The target was a four-helix bundle copper-binding protein from Verrucomicrobiota.

Target sequence: MWPPKFSDCIEACNTARRRCERLVTTALAQPDVNVVAATIAIARDCSRIATLTTQLLERGSKYAYPLCDLCAHACEELAKACDKHADIEAFSRCGEACRKCAQECGKLAKMKKPAKR

Starting nanobody, numbered sequentially along the chain: QVQLQESGGGLVQAGGSLRLSCAASGSFDLLYNMDWDRQAPGKQRELVATILLFGTTDYADSVKGRFTISRDNAKNTVYLQMNSLKPEDTAVYYCNAIDLITIDTAEEYWGQGTQVTVSS

In silico complex, binder last:
Amino acid sequence: MWPPKFSDCIEACNTARRRCERLVTTALAQPDVNVVAATIAIARDCSRIATLTTQLLERGSKYAYPLCDLCAHACEELAKACDKHADIEAFSRCGEACRKCAQECGKLAKMKKPAKR
Amino acid sequence: QVQLQESGGGLVQAGGSLRLSCAASGSFDLLYNMDWDRQAPGKQRELVATILLFGTTDYADSVKGRFTISRDNAKNTVYLQMNSLKPEDTAVYYCNAIDLITIDTAEEYWGQGTQVTVSS
């Protein structure tokens, strides 16, 4: 059976996307934006990657699998960046969502299907 | 149809090294997973290492730190560098590839295998 449950992954990606957008808004309001600028850049990338991932899964594209792999890696990088500013609630929440997203995307990306023959 | 051709097997003393290669040829859509499996006499075939399109890897616990899988997407070739070989690594090593056709369908291909024998 090829498609495992996509809904958990799609929901995790959507949550991560929303938390990335909230993170960026919060980070731009910090007294010294330079301290969080690198995290903003990663969050903007993750937001776009997560969005595309959900679109490819919903469309039934075979490219969804390699994109899930990419999304998992991007989300892991962002989660680590968020840990540097975990005292800011939006960063902590984004990190949590990204770890869940990386977990769900990674499971789909690494799925090995039994032989068709 | 995809053809997989393994090479690089042979006889080696314990502690030695071998490098396996597997070249994919023919007609395919998206070679996503490329794996090495092995089967020792009287045992079930086991996954040794896997590598995804972007280079994400995973290994069986028994070979971690000793074996390295890599792929060259321009040549559609996967490699297994085997270091610190043990007699327990003696097996026929098979290349496996999954060609993704749609989100719901894939074709799996196997090579014919190459013998690796590690003497004490």

All structures and binding outcomes here were computed predictions, and none was measured experimentally.

## Design 1: Leu52Pro

Leu52Pro, in CDR2, made the modelled interaction far weaker than that of the starting nanobody, the initial baseline. Leu52 had rested against the target's Ala109, whereas the mutant could not be placed with confidence. Proline shortens the side chain and constrains the backbone, and either effect might have unsettled the loop.

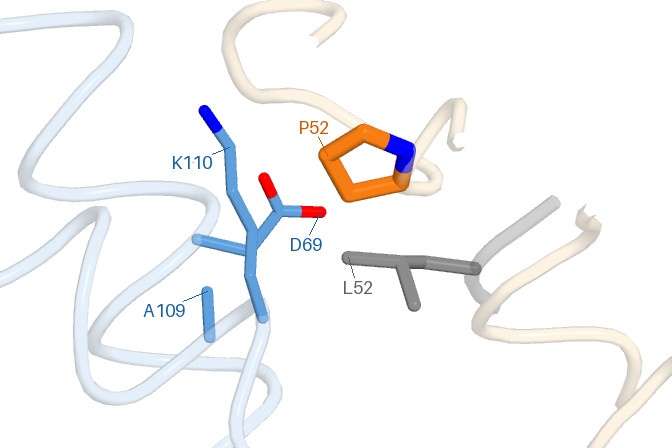
Leu52Pro beside target Asp69, Ala109 and Lys110, with the old side chain gray, the new one orange and target residues blue. In every panel, a dashed line is a polar contact in that particular model; the description keeps to bonds found in a majority of the models.

## Design 2: Leu52Phe and Ile101Val

Combining Leu52Phe with Ile101Val in CDR3 ranked worse than the baseline. No reliable complex emerged. A rigid ring may have fitted poorly where leucine met target Ala109, but the shortening of Ile101, which had only grazed target Lys62, could also have contributed.

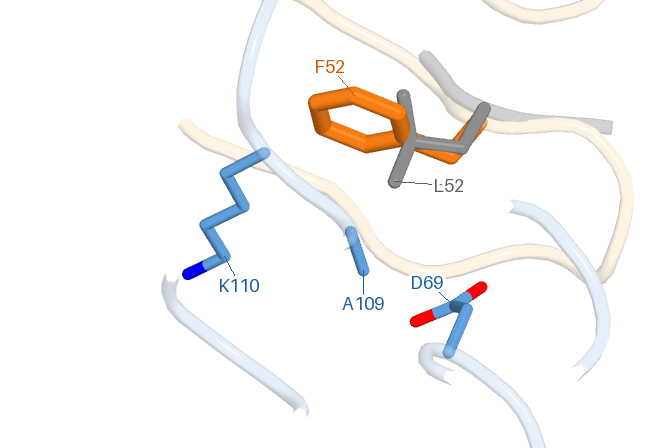
Leu52Phe near target Asp69, Ala109 and Lys110.

## Design 3: Leu100Asn and Ile101Pro

With Leu100Asn and Ile101Pro in CDR3, the nanobody was less likely to bind, by the model. Leu100 had lain against the target's Tyr65, and the new binding geometry was uncertain. A polar amide is a poor substitute for a hydrophobic contact, though the neighbouring proline could equally have distorted the loop.

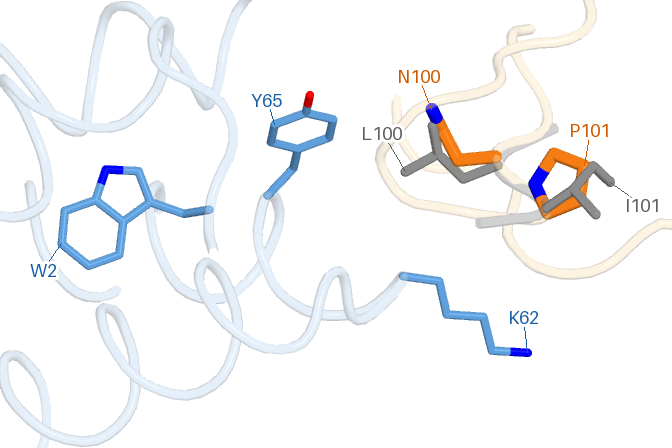
Leu100Asn and Ile101Pro with target Trp2, Lys62 and Tyr65.

## Design 4: Tyr32His and Ile103Leu

Tyr32His in CDR1, together with Ile103Leu in CDR3, strengthened the modelled interaction, and this design became the baseline. His32 kept tyrosine's packing on target Tyr65 and Pro66 and its hydrogen bond to the Ala109 backbone, while giving up the Ala109 packing and the bond to the Tyr65 backbone.

Leu103 retained isoleucine's contacts with target Phe6, Gly60 and Tyr65, including a hydrogen bond from its own backbone to Tyr65. It also reached Leu57 and formed a backbone-to-backbone bond with Gly60. Moving the side-chain branch outward may have let it seat better, although neither mutation was tested alone. Elsewhere, binder Leu30 picked up target Pro66, and Leu52 picked up Asp69.

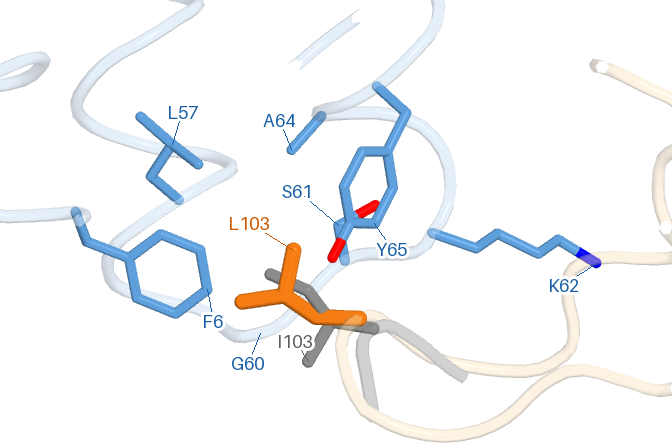
Ile103Leu among target Phe6, Leu57, Gly60, Ser61, Lys62, Ala64 and Tyr65.

## Design 5: His32Leu and Thr102Glu

The pairing of His32Leu with Thr102Glu ranked far below the baseline. Leu32 still touched target Tyr65 and Pro66 and added Lys113, but its side chain could not hydrogen-bond to the Ala109 backbone. Glu102, in CDR3, only brushed target Lys62 and made no salt bridge. Binder Phe54 gained contacts with target Asp69 and Leu70, while Leu103 lost both backbone hydrogen bonds and Leu30 left Lys62, suggesting that the nanobody had shifted.

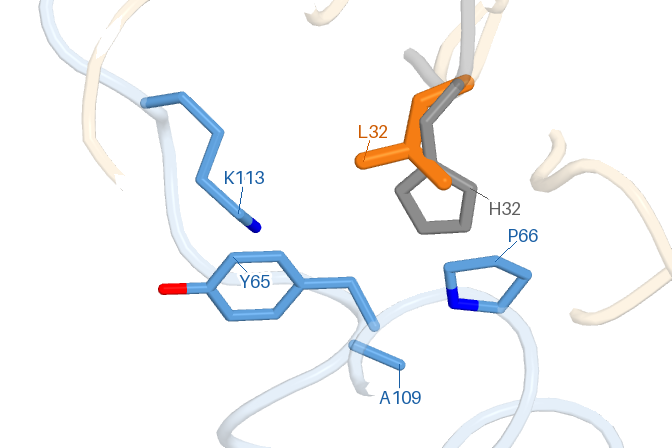
His32Leu with target Tyr65, Pro66, Ala109 and Lys113.

## Design 6: His32Met and Ile101Tyr

His32Met plus Ile101Tyr left the nanobody far less likely to bind, by the model. The prediction settled on no dependable arrangement. Like leucine, methionine lacks a donor for the hydrogen bond to target Ala109, which may have mattered, but the added bulk at 101, near target Lys62, was another possible cause.

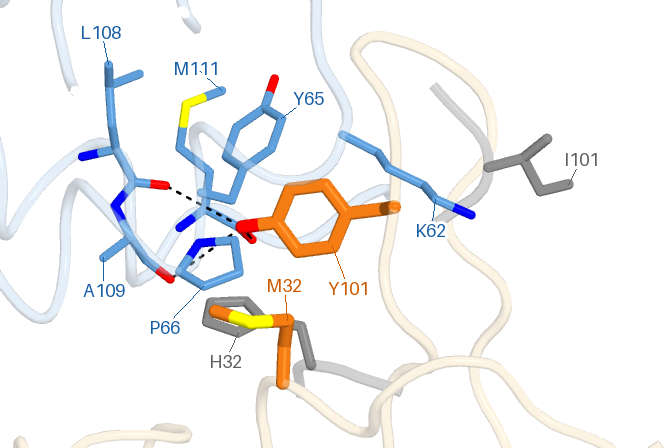
His32Met and Ile101Tyr near target Lys62, Tyr65, Pro66, Leu108, Ala109 and Met111.

## Design 7: Asn33Leu

The modelled interaction grew stronger with Asn33Leu in CDR1, which was carried into the baseline. Asn33 had made only glancing contact with the target from Ala109 to Lys112, where a helix gives way to a loop. Leucine packed against Lys110 and Lys112. Lysine carries a long hydrocarbon stem beneath its charge, and covering those stems plausibly explained the gain from this single mutation.

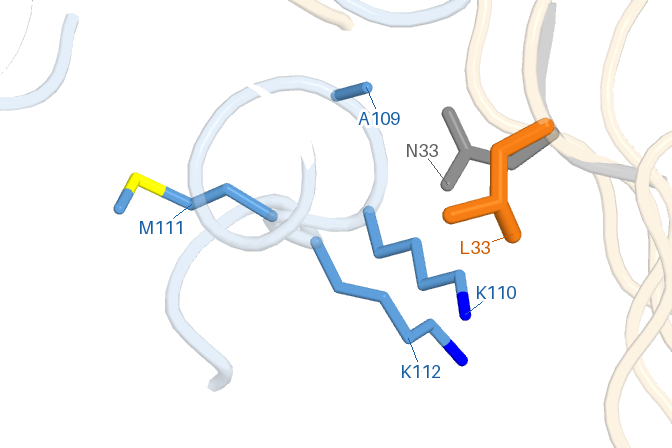
Asn33Leu beside target Ala109, Lys110, Met111 and Lys112.

## Design 8: Leu52Asn and Asp104Lys

Introducing Leu52Asn and Asp104Lys gave a far worse ranking. The complex was too uncertain to read new contacts from. Leu52 had packed against target Asp69 and Ala109, and asparagine offered less nonpolar surface there. Asp104, in CDR3, had scarcely touched target Phe6, but reversing its charge near the target's basic tail may also have hurt.

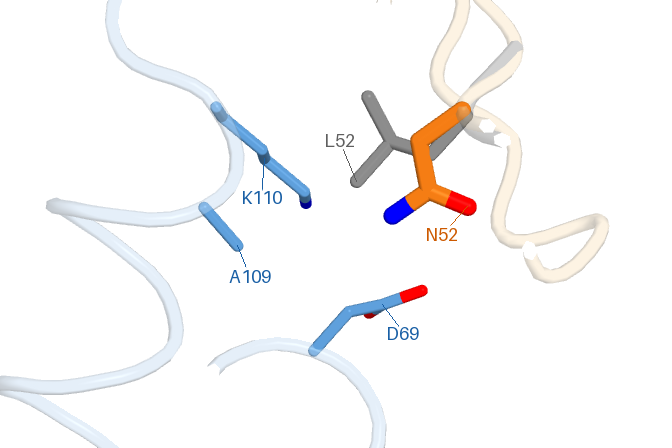
Leu52Asn, overlaid on the baseline pose, with target Asp69, Ala109 and Lys110.

## Design 9: Thr56Ile and Thr105Ser

Thr56Ile in CDR2 and Thr105Ser in CDR3 greatly weakened the modelled interaction. Thr56 had hydrogen-bonded to target Asp69, whereas isoleucine merely packed against Asp69 and His73. Removing a carboxylate's polar partner seemed the likelier cost, since position 105 went only from no stable contact to a light touch on target Pro114. As in design 5, binder Phe54 gained contacts with Asp69 and Leu70 while Leu103 lost its bond to Gly60.

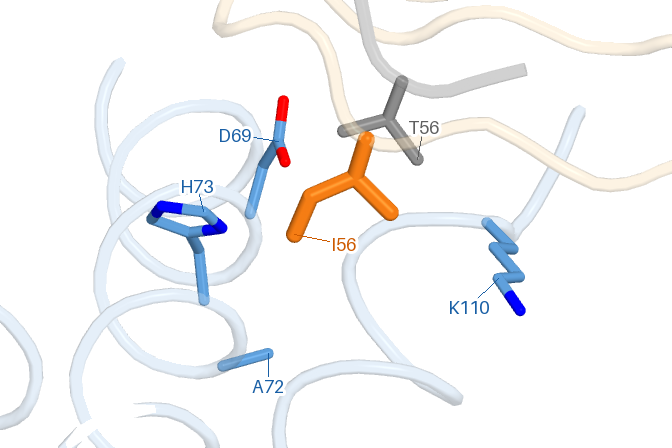
Thr56Ile beside target Asp69, Ala72, His73 and Lys110.

## Design 10: Leu52Asn and Asp104Leu

When Leu52Asn was paired with Asp104Leu, binding was much less likely, by the model. No trustworthy placement was found. The same result with either a charged or a hydrophobic residue at 104 cast suspicion on Asn52, but both designs had also removed the aspartate, so the cause stayed unresolved.

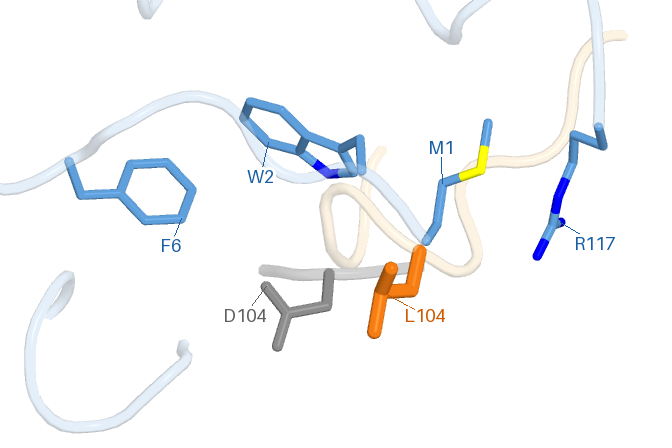
Asp104Leu, overlaid on the baseline pose, near target Met1, Trp2, Phe6 and Arg117.

## Design 11: His32Tyr and Leu103Ile

His32Tyr and Leu103Ile, which restored two starting residues, ranked far worse than the baseline. The well-defined pose, with His32 bonded to target Ala109 and Leu103 to Gly60, gave way to an uncertain one. This supported the His32 and Leu103 pair without separating their contributions. Because the starting nanobody had docked with Tyr32 and Ile103, their fit may also have depended on the residue at 33.

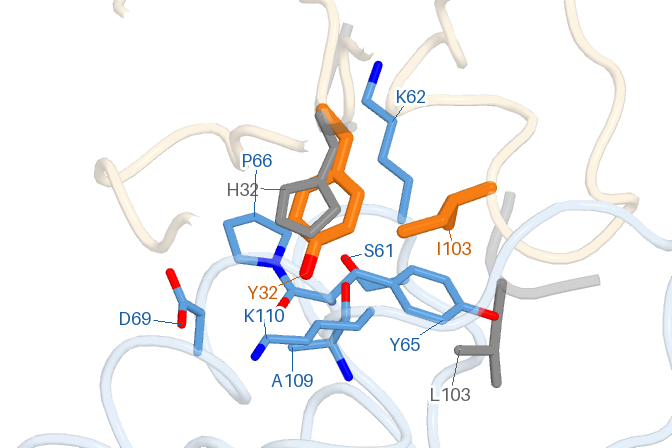
Leu103Ile and His32Tyr, overlaid on the baseline pose, with target Ser61, Lys62, Tyr65, Pro66, Asp69, Ala109 and Lys110.

## Design 12: Leu30Asp and Asp104Tyr

A weaker modelled interaction followed from Leu30Asp in CDR1 and Asp104Tyr. Leu30 had covered target Lys62, Tyr63 and Pro66, but aspartate held no lasting contact despite the nearby lysine, and binder Leu53 also came off Pro66. Tyr104 gained packing against target Phe6 and Arg117, apparently too little to offset the lost hydrophobic patch.

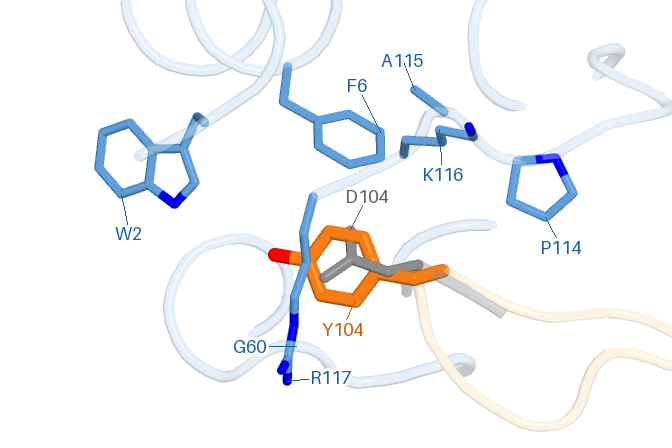
Asp104Tyr among target Trp2, Phe6, Gly60 and Pro114 to Arg117.

## Design 13: Leu52Val

On its own, Leu52Val made the nanobody less likely to bind, by the model. Valine kept the contact with target Asp69 but no longer reached Ala109. These residues lie on different helices, so hydrophobicity alone seemed insufficient, and leucine's length and shape probably let it bridge the two.

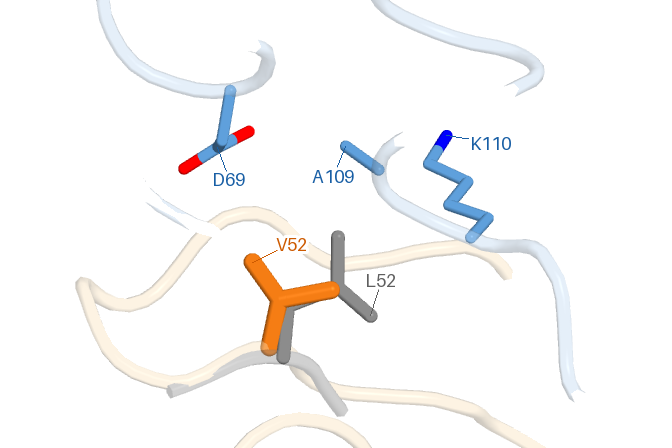
Leu52Val with target Asp69, Ala109 and Lys110.

## Design 14: Leu33Arg and Leu53Gln

The design carrying Leu33Arg and Leu53Gln ranked much worse. Arg33 traded packing on target Lys110 and Lys112 for a hydrogen bond to the Lys110 backbone, bringing positive charge close to both lysines. In CDR2, Gln53 only skimmed target Pro66 and Asp69, where leucine had packed against the proline ring. Both changes plausibly cost hydrophobic contact. Again binder Phe54 engaged Asp69, while Leu103 lost Leu57 and its bond to Gly60.

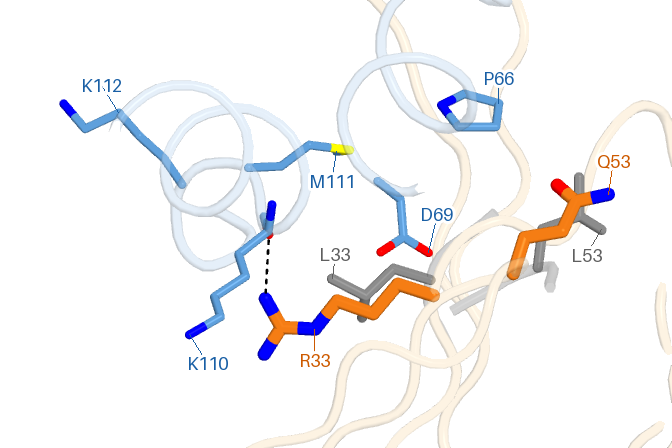
Leu33Arg and Leu53Gln near target Pro66, Asp69, Lys110, Met111 and Lys112.

## Design 15: Ala106Gly

Ala106Gly, in CDR3, made the modelled interaction much weaker. Ala106 had no persistent target contact in the baseline, yet the mutant could not be docked with confidence. The contacts did not explain this, although glycine's flexibility may have loosened the loop that presented Leu103.

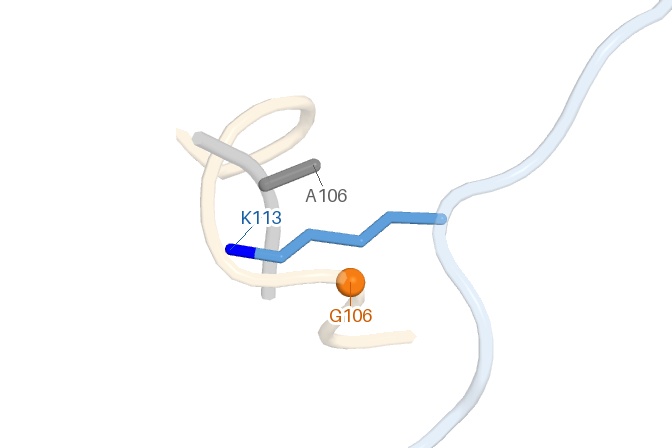
Ala106Gly near target Lys113.

## Design 16: Phe54Leu and Leu100Phe

With Phe54Leu in CDR2 and Leu100Phe in CDR3, the nanobody was more likely to bind, by the model, and both mutations entered the baseline. Position 54 still packed on target Pro66 and position 100 on Tyr65, so the contact partners did not account for the gain. Phenylalanine may have offered the tyrosine ring a broader surface, or leucine may have fitted the proline more closely.

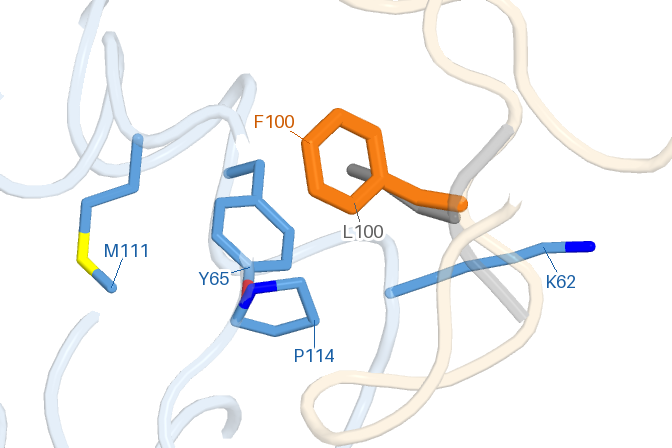
Leu100Phe with target Lys62, Tyr65, Met111 and Pro114.

## Design 17: Leu33Phe and Asn96Tyr

Leu33Phe, combined with Asn96Tyr at the base of CDR3, ranked worse than the baseline. Phe33 added target Met111 to its contacts with Lys110 and Lys112, but Tyr96 lost asparagine's hydrogen bond to Lys112. Two salt bridges also disappeared, from binder Asp58 to target Lys110 and from Glu108 to Lys112, as did Leu52's contact with Ala109. The two rings may have crowded the polar network around the lysines.

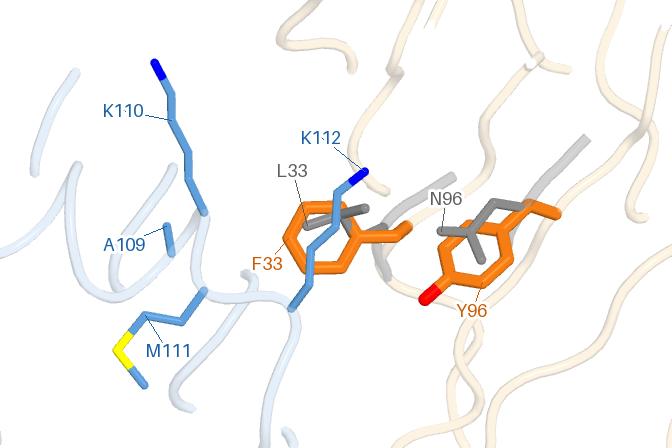
Leu33Phe and Asn96Tyr beside target Ala109, Lys110, Met111 and Lys112.

## What the predictions favored

Design 16 was the best overall, carrying Tyr32His, Asn33Leu, Phe54Leu, Leu100Phe and Ile103Leu. It ranked far better than the starting nanobody and had a confidently predicted interface.

Final sequence: QVQLQESGGGLVQAGGSLRLSCAASGSFDLLHLMDWDRQAPGKQRELVATILLLGTTDYADSVKGRFTISRDNAKNTVYLQMNSLKPEDTAVYYCNAIDFITLDTAEEYWGQGTQVTVSS

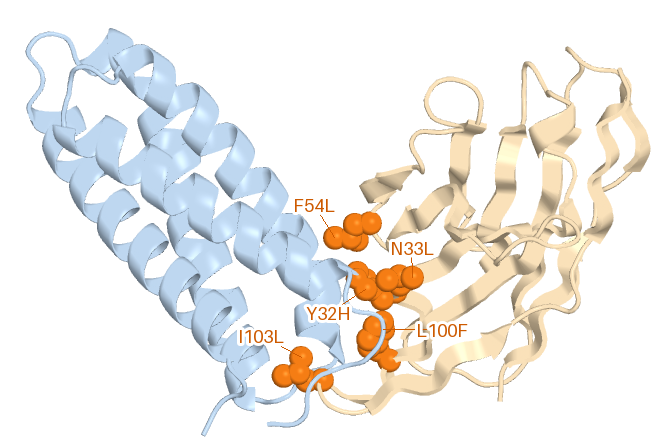
The final complex, with the target pale blue, the binder pale orange and side chains that differ from the start as orange spheres.

The predictions favored hydrophobic cover for the target's Tyr65 and Pro66, supplied by binder Leu30, Leu53, Leu54 and Phe100. His32 combined packing there with a hydrogen bond to the Ala109 backbone. Leucine was preferred at 52, spanning target Asp69 and Ala109, and at 33, against Lys110 and Lys112. Leu103 anchored CDR3 among target Phe6, Leu57, Gly60 and Tyr65, and its backbone bond to Gly60 was lost in several of the poorest designs.

Around this core, the favored design met target charges with polar partners. Binder Thr56 hydrogen-bonded to Asp69 and His73, and Asn96 to Lys112. Acidic residues formed salt bridges: Asp29 with target Lys62, Asp58 with Lys110, Asp35 and Glu108 with Lys112, and Asp104 with Arg117.

The clearest changes to avoid were proline or valine at 52 and glycine at 106. Paired mutations argued more tentatively against polar or charged replacements at 30, 33, 52, 53 and 100, against losing the hydrogen-bonding side chains at 32, 56 and 96, and against crowding the target's lysines with aromatic rings.